Substitutions in an antibody Fv against an Sm domain-containing protein

The target was an Sm domain-containing protein from Trichonephila clavata.

Target sequence: MSATVDNVPIVNPRPFLRSLVGKWVIMKLKWGLTLKGRLVISDQYVNIQLDLVEIYDGETLLSHTHTILIRCNSMVYIHELHDEECEKIVSNWQSRGEFHEIQQQG

Starting Fv, numbered sequentially along each chain: VH: QVQLEQSGAEVKKPGSSVKVSCKASGPHFKAYEFSWVRQAPGQGLEWMGRIDADDGETNYAQKFQGRVTFTADKSTATSYMELRSLKSEDTAVYYCARALSFIINGPMDVWGLGTTVTVSS VL: DIVMTQSPLSLPVIPGEPASISCRSSQSLQNSFGNNFLDWYLQKPGQSPQLLIYLASNRASGVPDRFSGSGSGTDFTLTISRVEAEDVGVYYCLQNYDEDLWTFGGGTKLEIK

Predicted starting complex, target first:
């Protein structure tokens, strides 16, 4: 059963996405991939920059990268990571020796 | 470990066509876009264009517009590049390369080994 | 078309010494978020290209930390802090700012003296 536009609530996503800036998020993409990373920037067209990104297929980590720029049409949903998952992703990046905070690394 | 397996070398006559294949291993073929890049002997790299493997949308470099066609076959996880009306200056190694399509203009992080196409009479 | 100009064309180095490769674009590669759409690739002798740096300064997975990218707008530099023998090959910058036409620089051949 395909999703129908008529049954989906119309919500302005900009205030919600702004509330997520600076936080660790999980984003579900089309094709079944999942991203975990820190939301750095979003714009009025819901284009998104994530940093310290892990790319998953289910629970399997496929790859990681420091920065990606995502056009919104690939996103199914996005929400904040829970504290335990935040601790895990930070630990993963620390063990790689590549943990750098964008804008906060002075 | 993802690999892009390209078809074998080709020797062609001027005026003919060549079709090069690029088979991707691994899951999620539809999450990628594929670029084609060529390199004439002793020369630099030249981007020919790209195709989104999910919807088949293409961007062709203007130089090749009208002579090149990219296709993607989801069932075999294979991208194709066909170059028509071959000329001797089309002699080159043709590479396929992939990028995650959800990344705006993402980098080509996996490359095939290249396919040598020689155009001579 | 965005023209990419690399210098030098050939760069002989002594192993252990630093090297720098310049790439200049005919227009700014920076988007509204401040990201620079400039990648660096290395093609070792007899091999296909491999990604080194994306978005001007981010190292690709598995790339040694002796490689670093810098610059913004129209002027970019790839730096190798200590060249090793395995670093020989041709280095290409690529602009992927223009969604309709990506263009490579002409290449810089790094050689061991």
């Amino acid at each position: 059963m395909s999703a129908t536009v008529d049954n989906v609530p119309i919500v302005n996503p900009r205030p919600f996405l702004r509330s997520l800036v600076g936080k660790w998020v999980i984003m579900k993409l089309k094709w079944g991939l999942t991203l975990k990373g820190r939301l750095v920037i979003s714009d009025q067209y819901v284009n998104i920059q994530l940093d310290l990104v892990e790319i998953y297929d289910g629970e399997t980590l496929l790859s990681h990268t420091h920065t990606i720029l995502i056009r919104c049409n690939s996103m199914v949903y996005i929400h904040e990571l829970h504290d335990e998952e935040c601790e895990k992703i930070v630990s993963n990046w620390q063990s790689r020796g590549e943990f750098h905070e964008i804008q906060q690394q002075g | 470990q993802v690999q892009l397996e390209q078809s074998g070398a080709e020797v062609k006559k001027p005026g003919s066509s060549v079709k090069v294949s690029c088979k991707a291993s691994g899951p999620h073929f539809k999450a990628y876009e594929f670029s084609w890049v060529r390199q004439a002997p002793g020369q630099g790299l030249e981007w020919m264009g790209r195709i989104d493997a999910d919807d088949g949308e293409t961007n062709y470099a203007q130089k090749f517009q009208g002579r090149v066609t990219f296709t993607a076959d989801k069932s075999t996880a294979t991208s194709y590049m066909e170059l028509r009306s071959l000329k001797s200056e089309d002699t080159a190694v043709y590479y396929c390369a992939r990028a995650l399509s959800f990344i705006i203009n993402g980098p080509m992080d996996v490359w095939g080994l290249g396919t040598t196409v020689t155009v001579s009479s | 078309d965005i023209v990419m100009t690399q210098s030098p064309l050939s760069l002989p180095v002594i192993p252990g010494e630093p090297a720098s490769i310049s790439c200049r674009s005919s227009q700014s590669l920076q988007n509204s978020f401040g990201n620079n759409f400039l990648d660096w690739y290395l093609q070792k002798p007899g091999q296909s290209p491999q990604l080194l740096i994306y978005l001007a300064s981010n190292r690709a997975s598995g790339v040694p930390d002796r490689f670093s990218g810098s610059g913004s707008g129209t002027d970019f530099t790839l730096t190798i802090s200590r060249v090793e023998a395995e670093d020989v090959g041709v280095y290409y910058c690529l602009q992927n700012y223009d969604e309709d036409l990506w263009t490579f620089g002409g290449g810089t051949k790094l050689e061991i003296k």

All structures and changes in binding were predicted by computation, and none was measured.

1. The first mutant changed heavy-chain F to Y at position 102 and I to L at position 103. F102 had rested against target L29, W31 and L35, and I103 against target I68. The result was a predicted loss, so the starting design remained the template. Both new residues kept that packing and hydrogen-bonded to target R71 through their backbones, but R71 lost its salt bridge to light-chain E99, a possible cost.

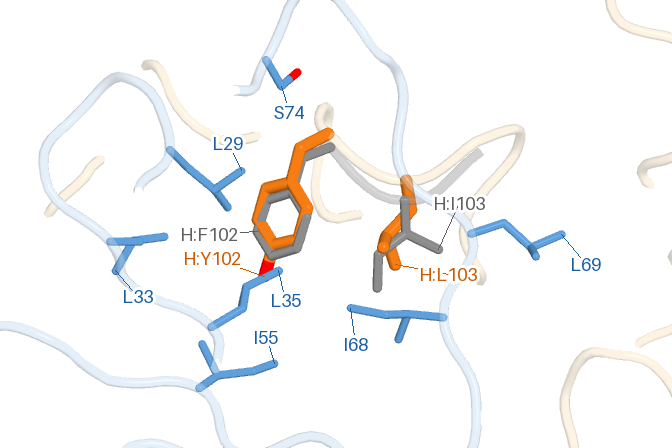
Heavy-chain F to Y at 102 and I to L at 103, with old side chains gray, new ones orange, and target residues including L29, L35 and I68 blue. In every panel, a dashed line is a polar contact in that particular model; only those that persist from model to model count as bonds in the text.

2. Heavy-chain S to F at position 101 was paired with I to L at position 103. The serine had grazed target W31, and the isoleucine had touched target I68. This mutant scored below the template. F101 lay against W31 and L103 also reached target L69, but contacts with target D57, H66 and T67 were lost, suggesting that the added packing disturbed the fit elsewhere.

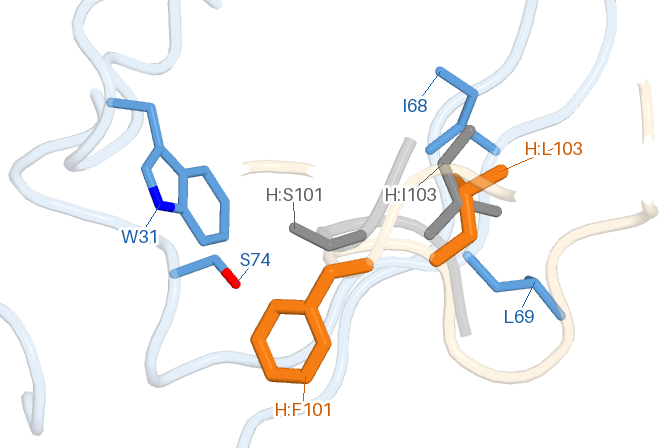
Heavy-chain S to F at 101 and I to L at 103, with target W31, I68 and L69.

3. The substitutions were heavy-chain D to M at position 54 and light-chain Y to T at position 54. The aspartate had hydrogen-bonded to target W31, the tyrosine to target T65 and the H66 backbone. Predicted binding was about unchanged, and the template was kept. The methionine only brushed W31 and the threonine made no lasting contact, so those hydrogen bonds appeared dispensable or were offset.

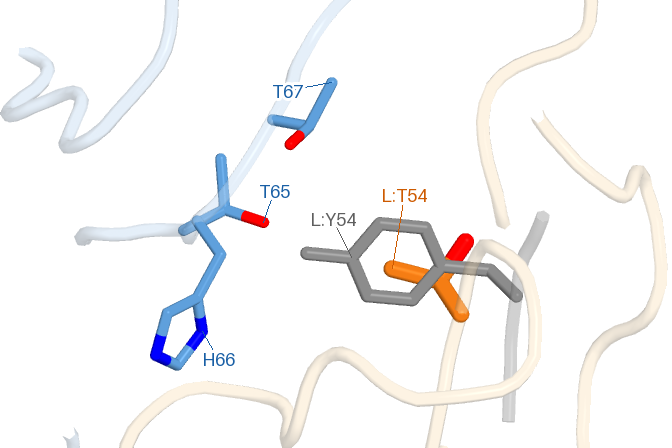
Light-chain Y to T at 54, beside target T65, H66 and T67.

4. Heavy-chain H to K at position 28 came with F to W at position 102. H28 had touched target L33 and hydrogen-bonded to target D57 and the W31 backbone; F102 had met target L29, W31 and L35. The mutant was a poorer predicted binder. K28 formed a salt bridge with D57, and W102 added target I55, I68 and I70. These richer contacts did not explain the loss, although the salt bridge to target R71 disappeared.

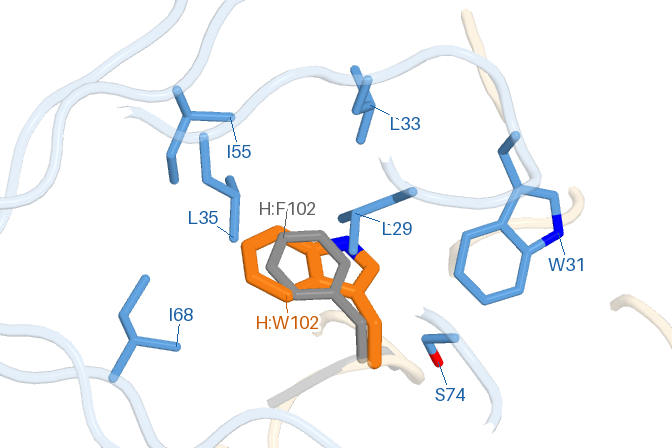
Heavy-chain F to W at 102, among target L29, W31, L35, I55 and I68.

5. Heavy-chain S to D at position 101 and F to L at position 102 replaced a light touch on target W31 and a ring set against target L29, W31 and L35. A large predicted loss followed. D101 paired with target R71, which lost light-chain E99 as a partner. L102 contacted target L29, I68 and I70 but left W31, as did the hydrogen bond from heavy-chain D54. A looser hold on the tryptophan may have contributed.

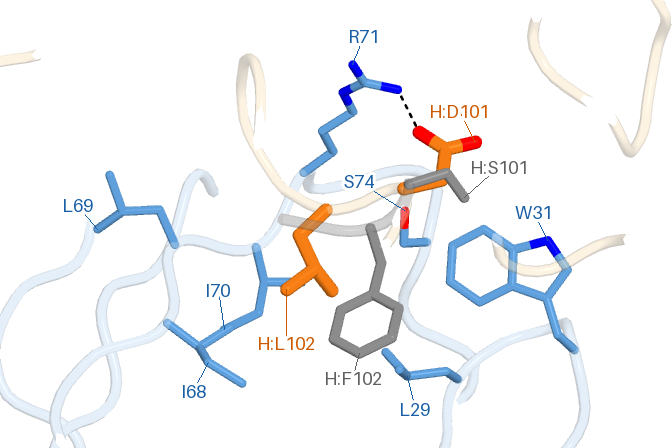
Heavy-chain S to D at 101 and F to L at 102, with target L29, W31, I70 and R71.

6. This mutant carried heavy-chain A to D at position 31 and F to Y at position 102. Both original residues had touched target W31, and F102 also target L29 and L35. It scored far below the template. No reliable complex was predicted, leaving no contacts to interpret. One possibility was the cost of stripping water from a carboxylate beside the tryptophan.

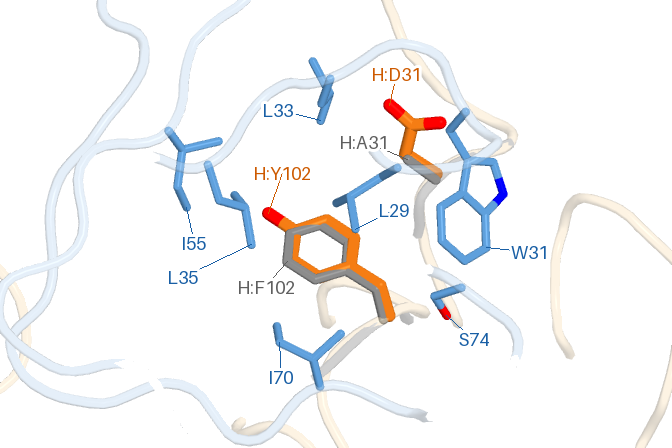
Heavy-chain A to D at 31 and F to Y at 102, with target L29, W31 and L33.

7. Heavy-chain D to S at position 54 accompanied I to L at position 104. D54 had hydrogen-bonded to target W31, while I104 had lain along target L69, I70 and R71. By the model, the mutant was less likely to bind. S54 lost the hydrogen bond; L104 preserved a backbone pairing with L69 but no longer met I70, perhaps because leucine branches differently. Either could have been responsible.

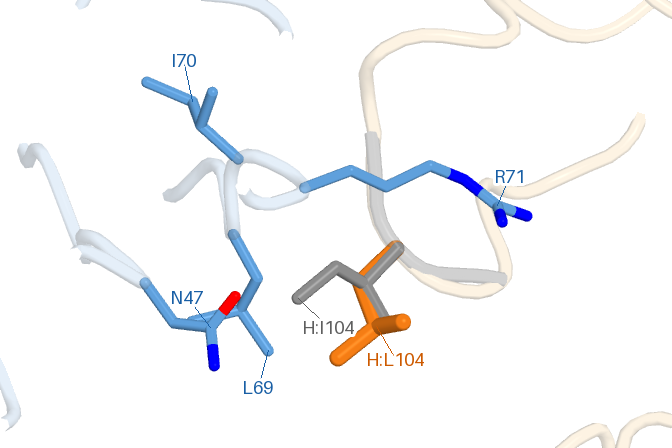
Heavy-chain I to L at 104, near target N47, L69, I70 and R71.

8. Heavy-chain S to F at position 101 was combined with light-chain A to E at position 60. S101 had scarcely reached target W31, and A60 had no regular partner. The pair gave a predicted loss. F101 leaned on W31 and E60 stayed out of contact, so the interface offered no clear explanation.

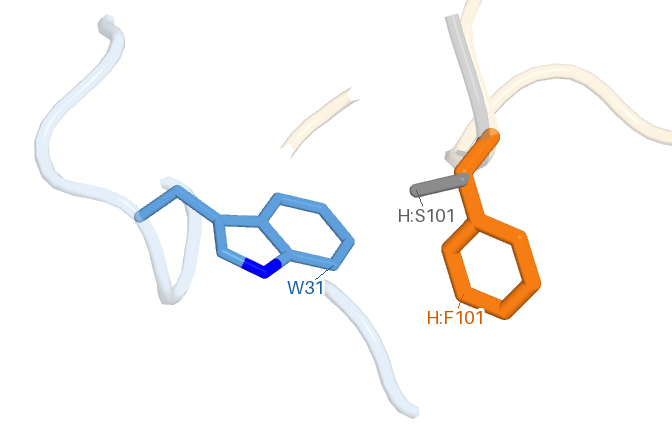
Heavy-chain S to F at 101, beside target W31.

9. Next came heavy-chain F to R at position 102 and light-chain Y to W at position 54. The phenylalanine had contacted target L29, W31 and L35, and the tyrosine had bonded to target T65 and H66. The model made this mutant far less likely to bind and could not place it with confidence. A charge on that hydrophobic patch was a plausible cause, though the bulkier tryptophan could also have interfered.

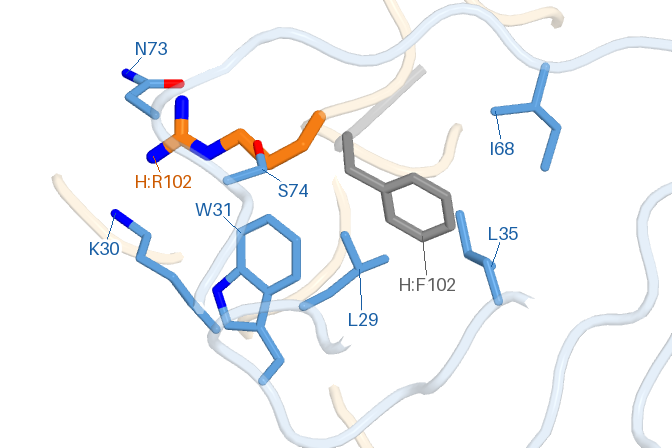
Heavy-chain F to R at 102, with target L29, W31 and L35.

10. Heavy-chain K to E at position 30 was joined by S to F at position 101. The lysine's backbone had hydrogen-bonded to target W31, which the serine had only skimmed. The mutant scored below the template. E30 touched W31 without that bond, and F101 now met target I55. Accommodating the large ring may have shifted the antibody.

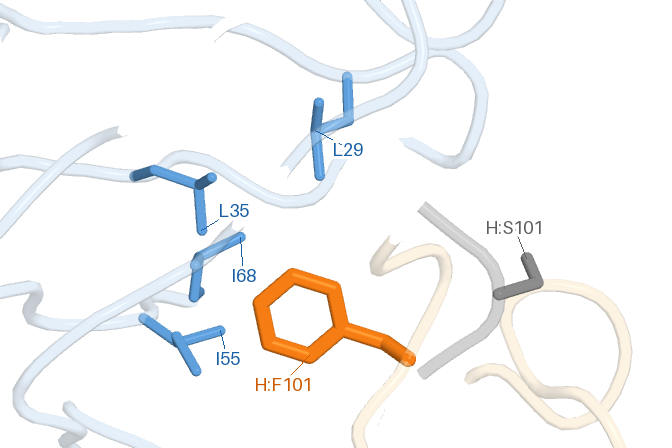
Heavy-chain S to F at 101, with the old binder laid onto the new pose, near target L29, L35, I55 and I68.

11. The heavy chain received K to R at position 30 and I to K at position 103, where the old residues had made a backbone hydrogen bond to target W31 and a contact with target I68, respectively. This produced a poorer predicted binder. Both interactions survived, but target R71 lost its salt bridge and lay near heavy-chain R50. Lysine probably suited the nonpolar I68 less well than isoleucine had.

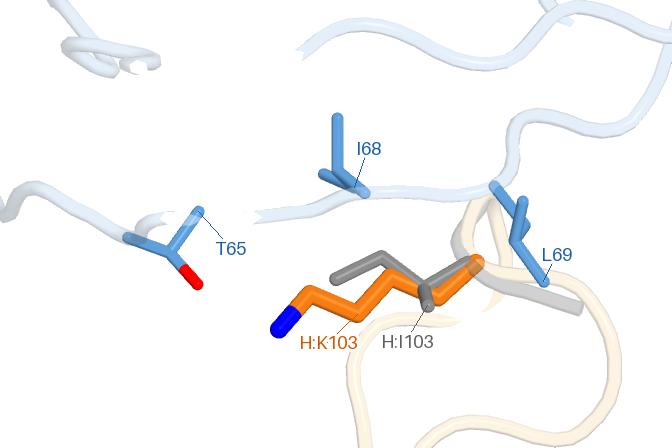
Heavy-chain I to K at 103, near target T65, I68 and L69.

12. Heavy-chain L to V at position 100 was tested with light-chain Y to A at position 54. L100 had just reached target I55, and Y54 had hydrogen-bonded to target T65 and H66. The outcome was a predicted loss. Neither smaller residue held a contact. Since mutant 3 had tolerated losing the tyrosine's bonds, the cost might have come from the valine or from alanine giving poorer support to nearby loops.

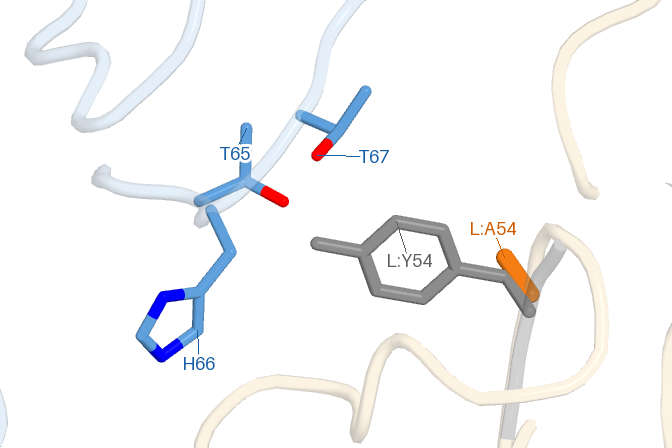
Light-chain Y to A at 54, with target T65, H66 and T67.

13. This mutant had heavy-chain D to E at position 54 and light-chain F to P at position 33. D54 had bonded to target W31, and F33 had covered target I41, D43, N47 and Q49. It scored about level with the template, which was retained. P33 made only glancing contact with I41, while E54 rested on W31 and formed a salt bridge with target K30. The two effects may have cancelled.

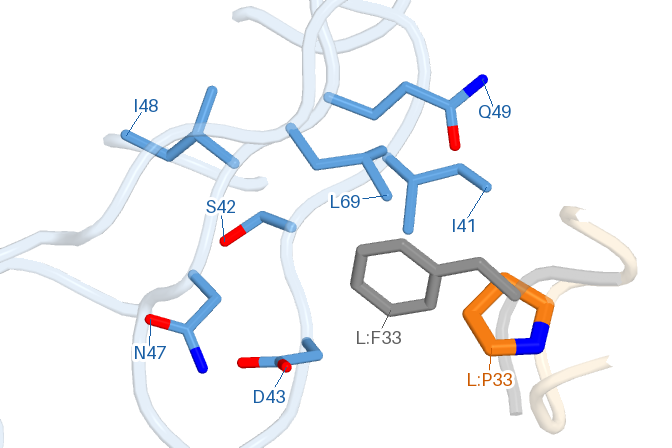
Light-chain F to P at 33, facing target I41, D43, N47 and Q49.

14. Heavy-chain A to K at position 31 and D to N at position 54 altered two partners of target W31, one packing and one hydrogen-bonding. Binding became less likely, by the model. K31 touched target W31 and L33, N54 lost the bond, and heavy-chain H28 lost its packing against target L33 and D57. The long lysine may have crowded the histidine.

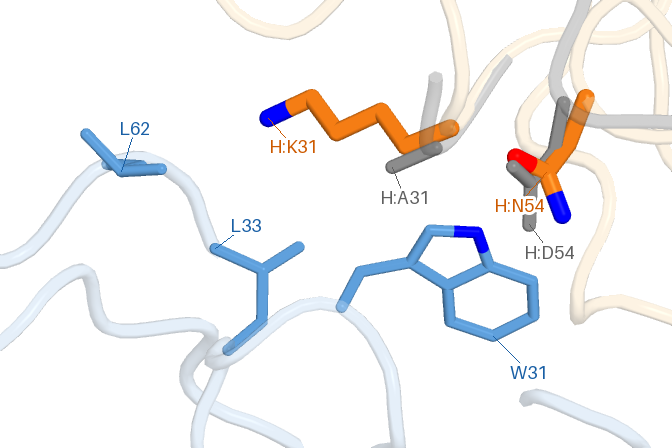
Heavy-chain A to K at 31 and D to N at 54, around target W31 and L33.

15. Heavy-chain I to S at position 104 was paired with light-chain Y to T at position 54. I104 had contacted target L69, I70 and R71, and Y54 had bonded to target T65 and H66. The result was a predicted gain, and this mutant became the template. S104 kept the backbone pairing and packing with L69 and added a hydrogen bond to target N47. T54 made no lasting contact, and the salt bridge to R71 was lost, evidently an affordable change. The N47 bond was a plausible source of the gain, but neither substitution was tested alone.

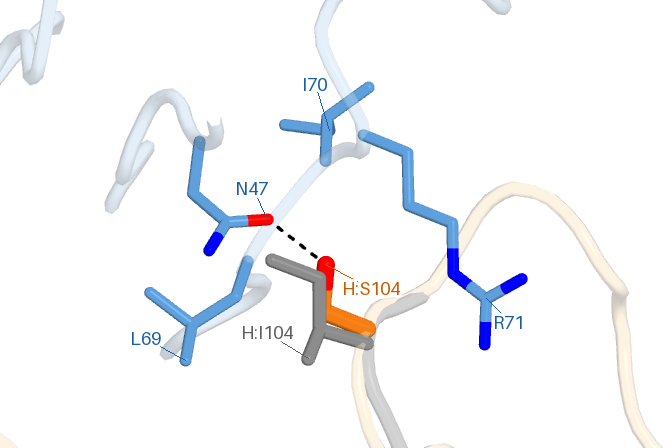
Heavy-chain I to S at 104, near target N47, L69, I70 and R71.

16. Heavy-chain F to Y at position 102 was combined with light-chain N to L at position 35. In the new template, F102 had touched target L29, W31, L35 and I55 and paired with the target R71 backbone; N35 had touched target L69. The mutant was a better predicted binder, and both substitutions were carried forward. Y102 kept the backbone bond and lay against target L29, W31 and L33, while the leucine covered target Q49 and L69. Hydrogen bonds also appeared from heavy-chain S104 to the R71 backbone and from light-chain N58 to target T65 and T67. Nonpolar cover for L69 may have helped; the tyrosine's share was uncertain, given the losses in mutants 1 and 6.

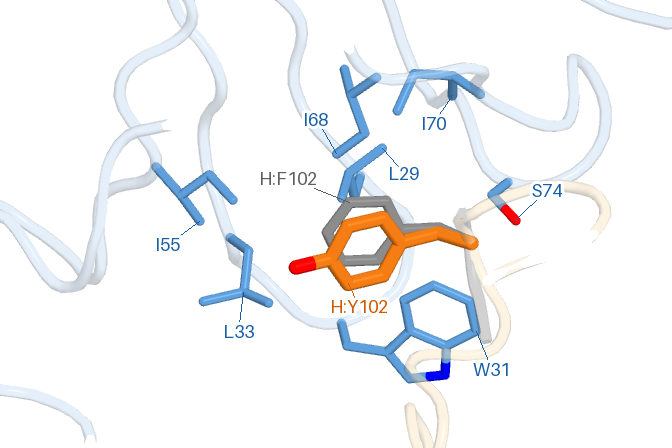
Heavy-chain F to Y at 102, among target L29, W31, L33 and I55.

17. Heavy-chain Y to L at position 102 came with I to E at position 103. Y102 had met target L29, W31 and L33, and I103 target I68. The mutant scored far below the template and was dropped. L102 exchanged L33 for target I68 and I70, E103 sat against I68, and heavy-chain S104 lost its bond to the target R71 backbone. Both removing the ring and placing a charge against a nonpolar residue were plausible costs.

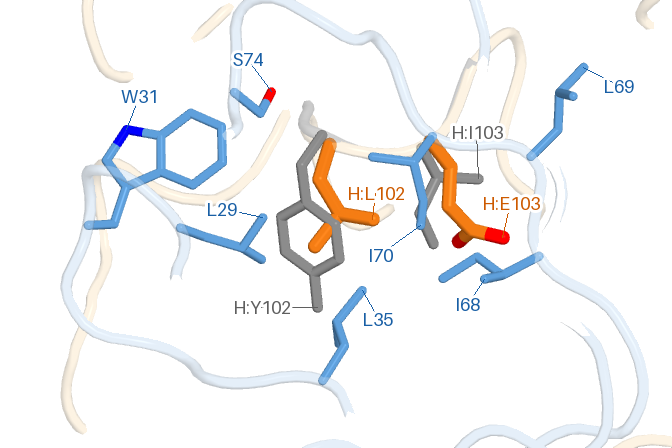
Heavy-chain Y to L at 102 and I to E at 103, with target L29, W31, I68 and I70.

Mutant 16 was the best design and a far better predicted binder than the start. It carried heavy-chain F to Y at position 102 and I to S at position 104, with light-chain N to L at position 35 and Y to T at position 54.

Final sequence: VH: QVQLEQSGAEVKKPGSSVKVSCKASGPHFKAYEFSWVRQAPGQGLEWMGRIDADDGETNYAQKFQGRVTFTADKSTATSYMELRSLKSEDTAVYYCARALSYISNGPMDVWGLGTTVTVSS VL: DIVMTQSPLSLPVIPGEPASISCRSSQSLQNSFGLNFLDWYLQKPGQSPQLLITLASNRASGVPDRFSGSGSGTDFTLTISRVEAEDVGVYYCLQNYDEDLWTFGGGTKLEIK

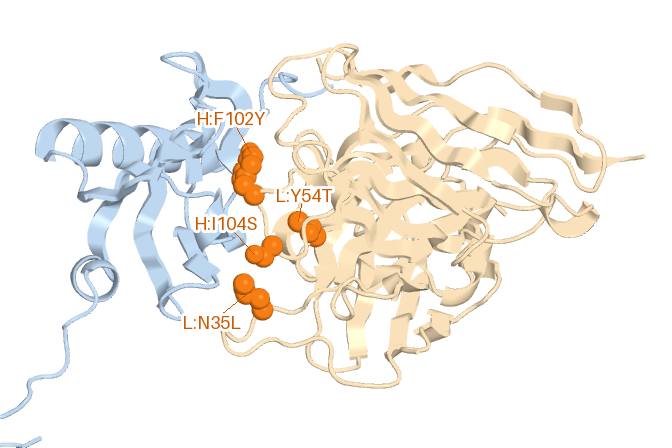
The final complex, with the target pale blue, the binder pale orange and side chains that differ from the start as orange spheres.

The predictions favored an interface centered on the third heavy-chain loop: F or Y at 102 against target L29 and W31, isoleucine at 103 against target I68, and a small polar serine at 104 that bonded to target N47 while pairing with the L69 backbone. Heavy-chain H28, K30, A31 and D54 surrounded target W31. Nonpolar light-chain F33, L35 and F37 covered target L69, and polar light-chain N58 bonded to target T65 and T67. Light-chain Y54 and the salt bridge to target R71 appeared expendable.

The predictions disfavored mutants with a charge at heavy-chain 31, 102 or 103, leucine or tryptophan at 102, leucine at 103, or phenylalanine or aspartate at 101. Because substitutions came in pairs, these preferences remained inferences, and added contacts alone were a poor guide to predicted binding.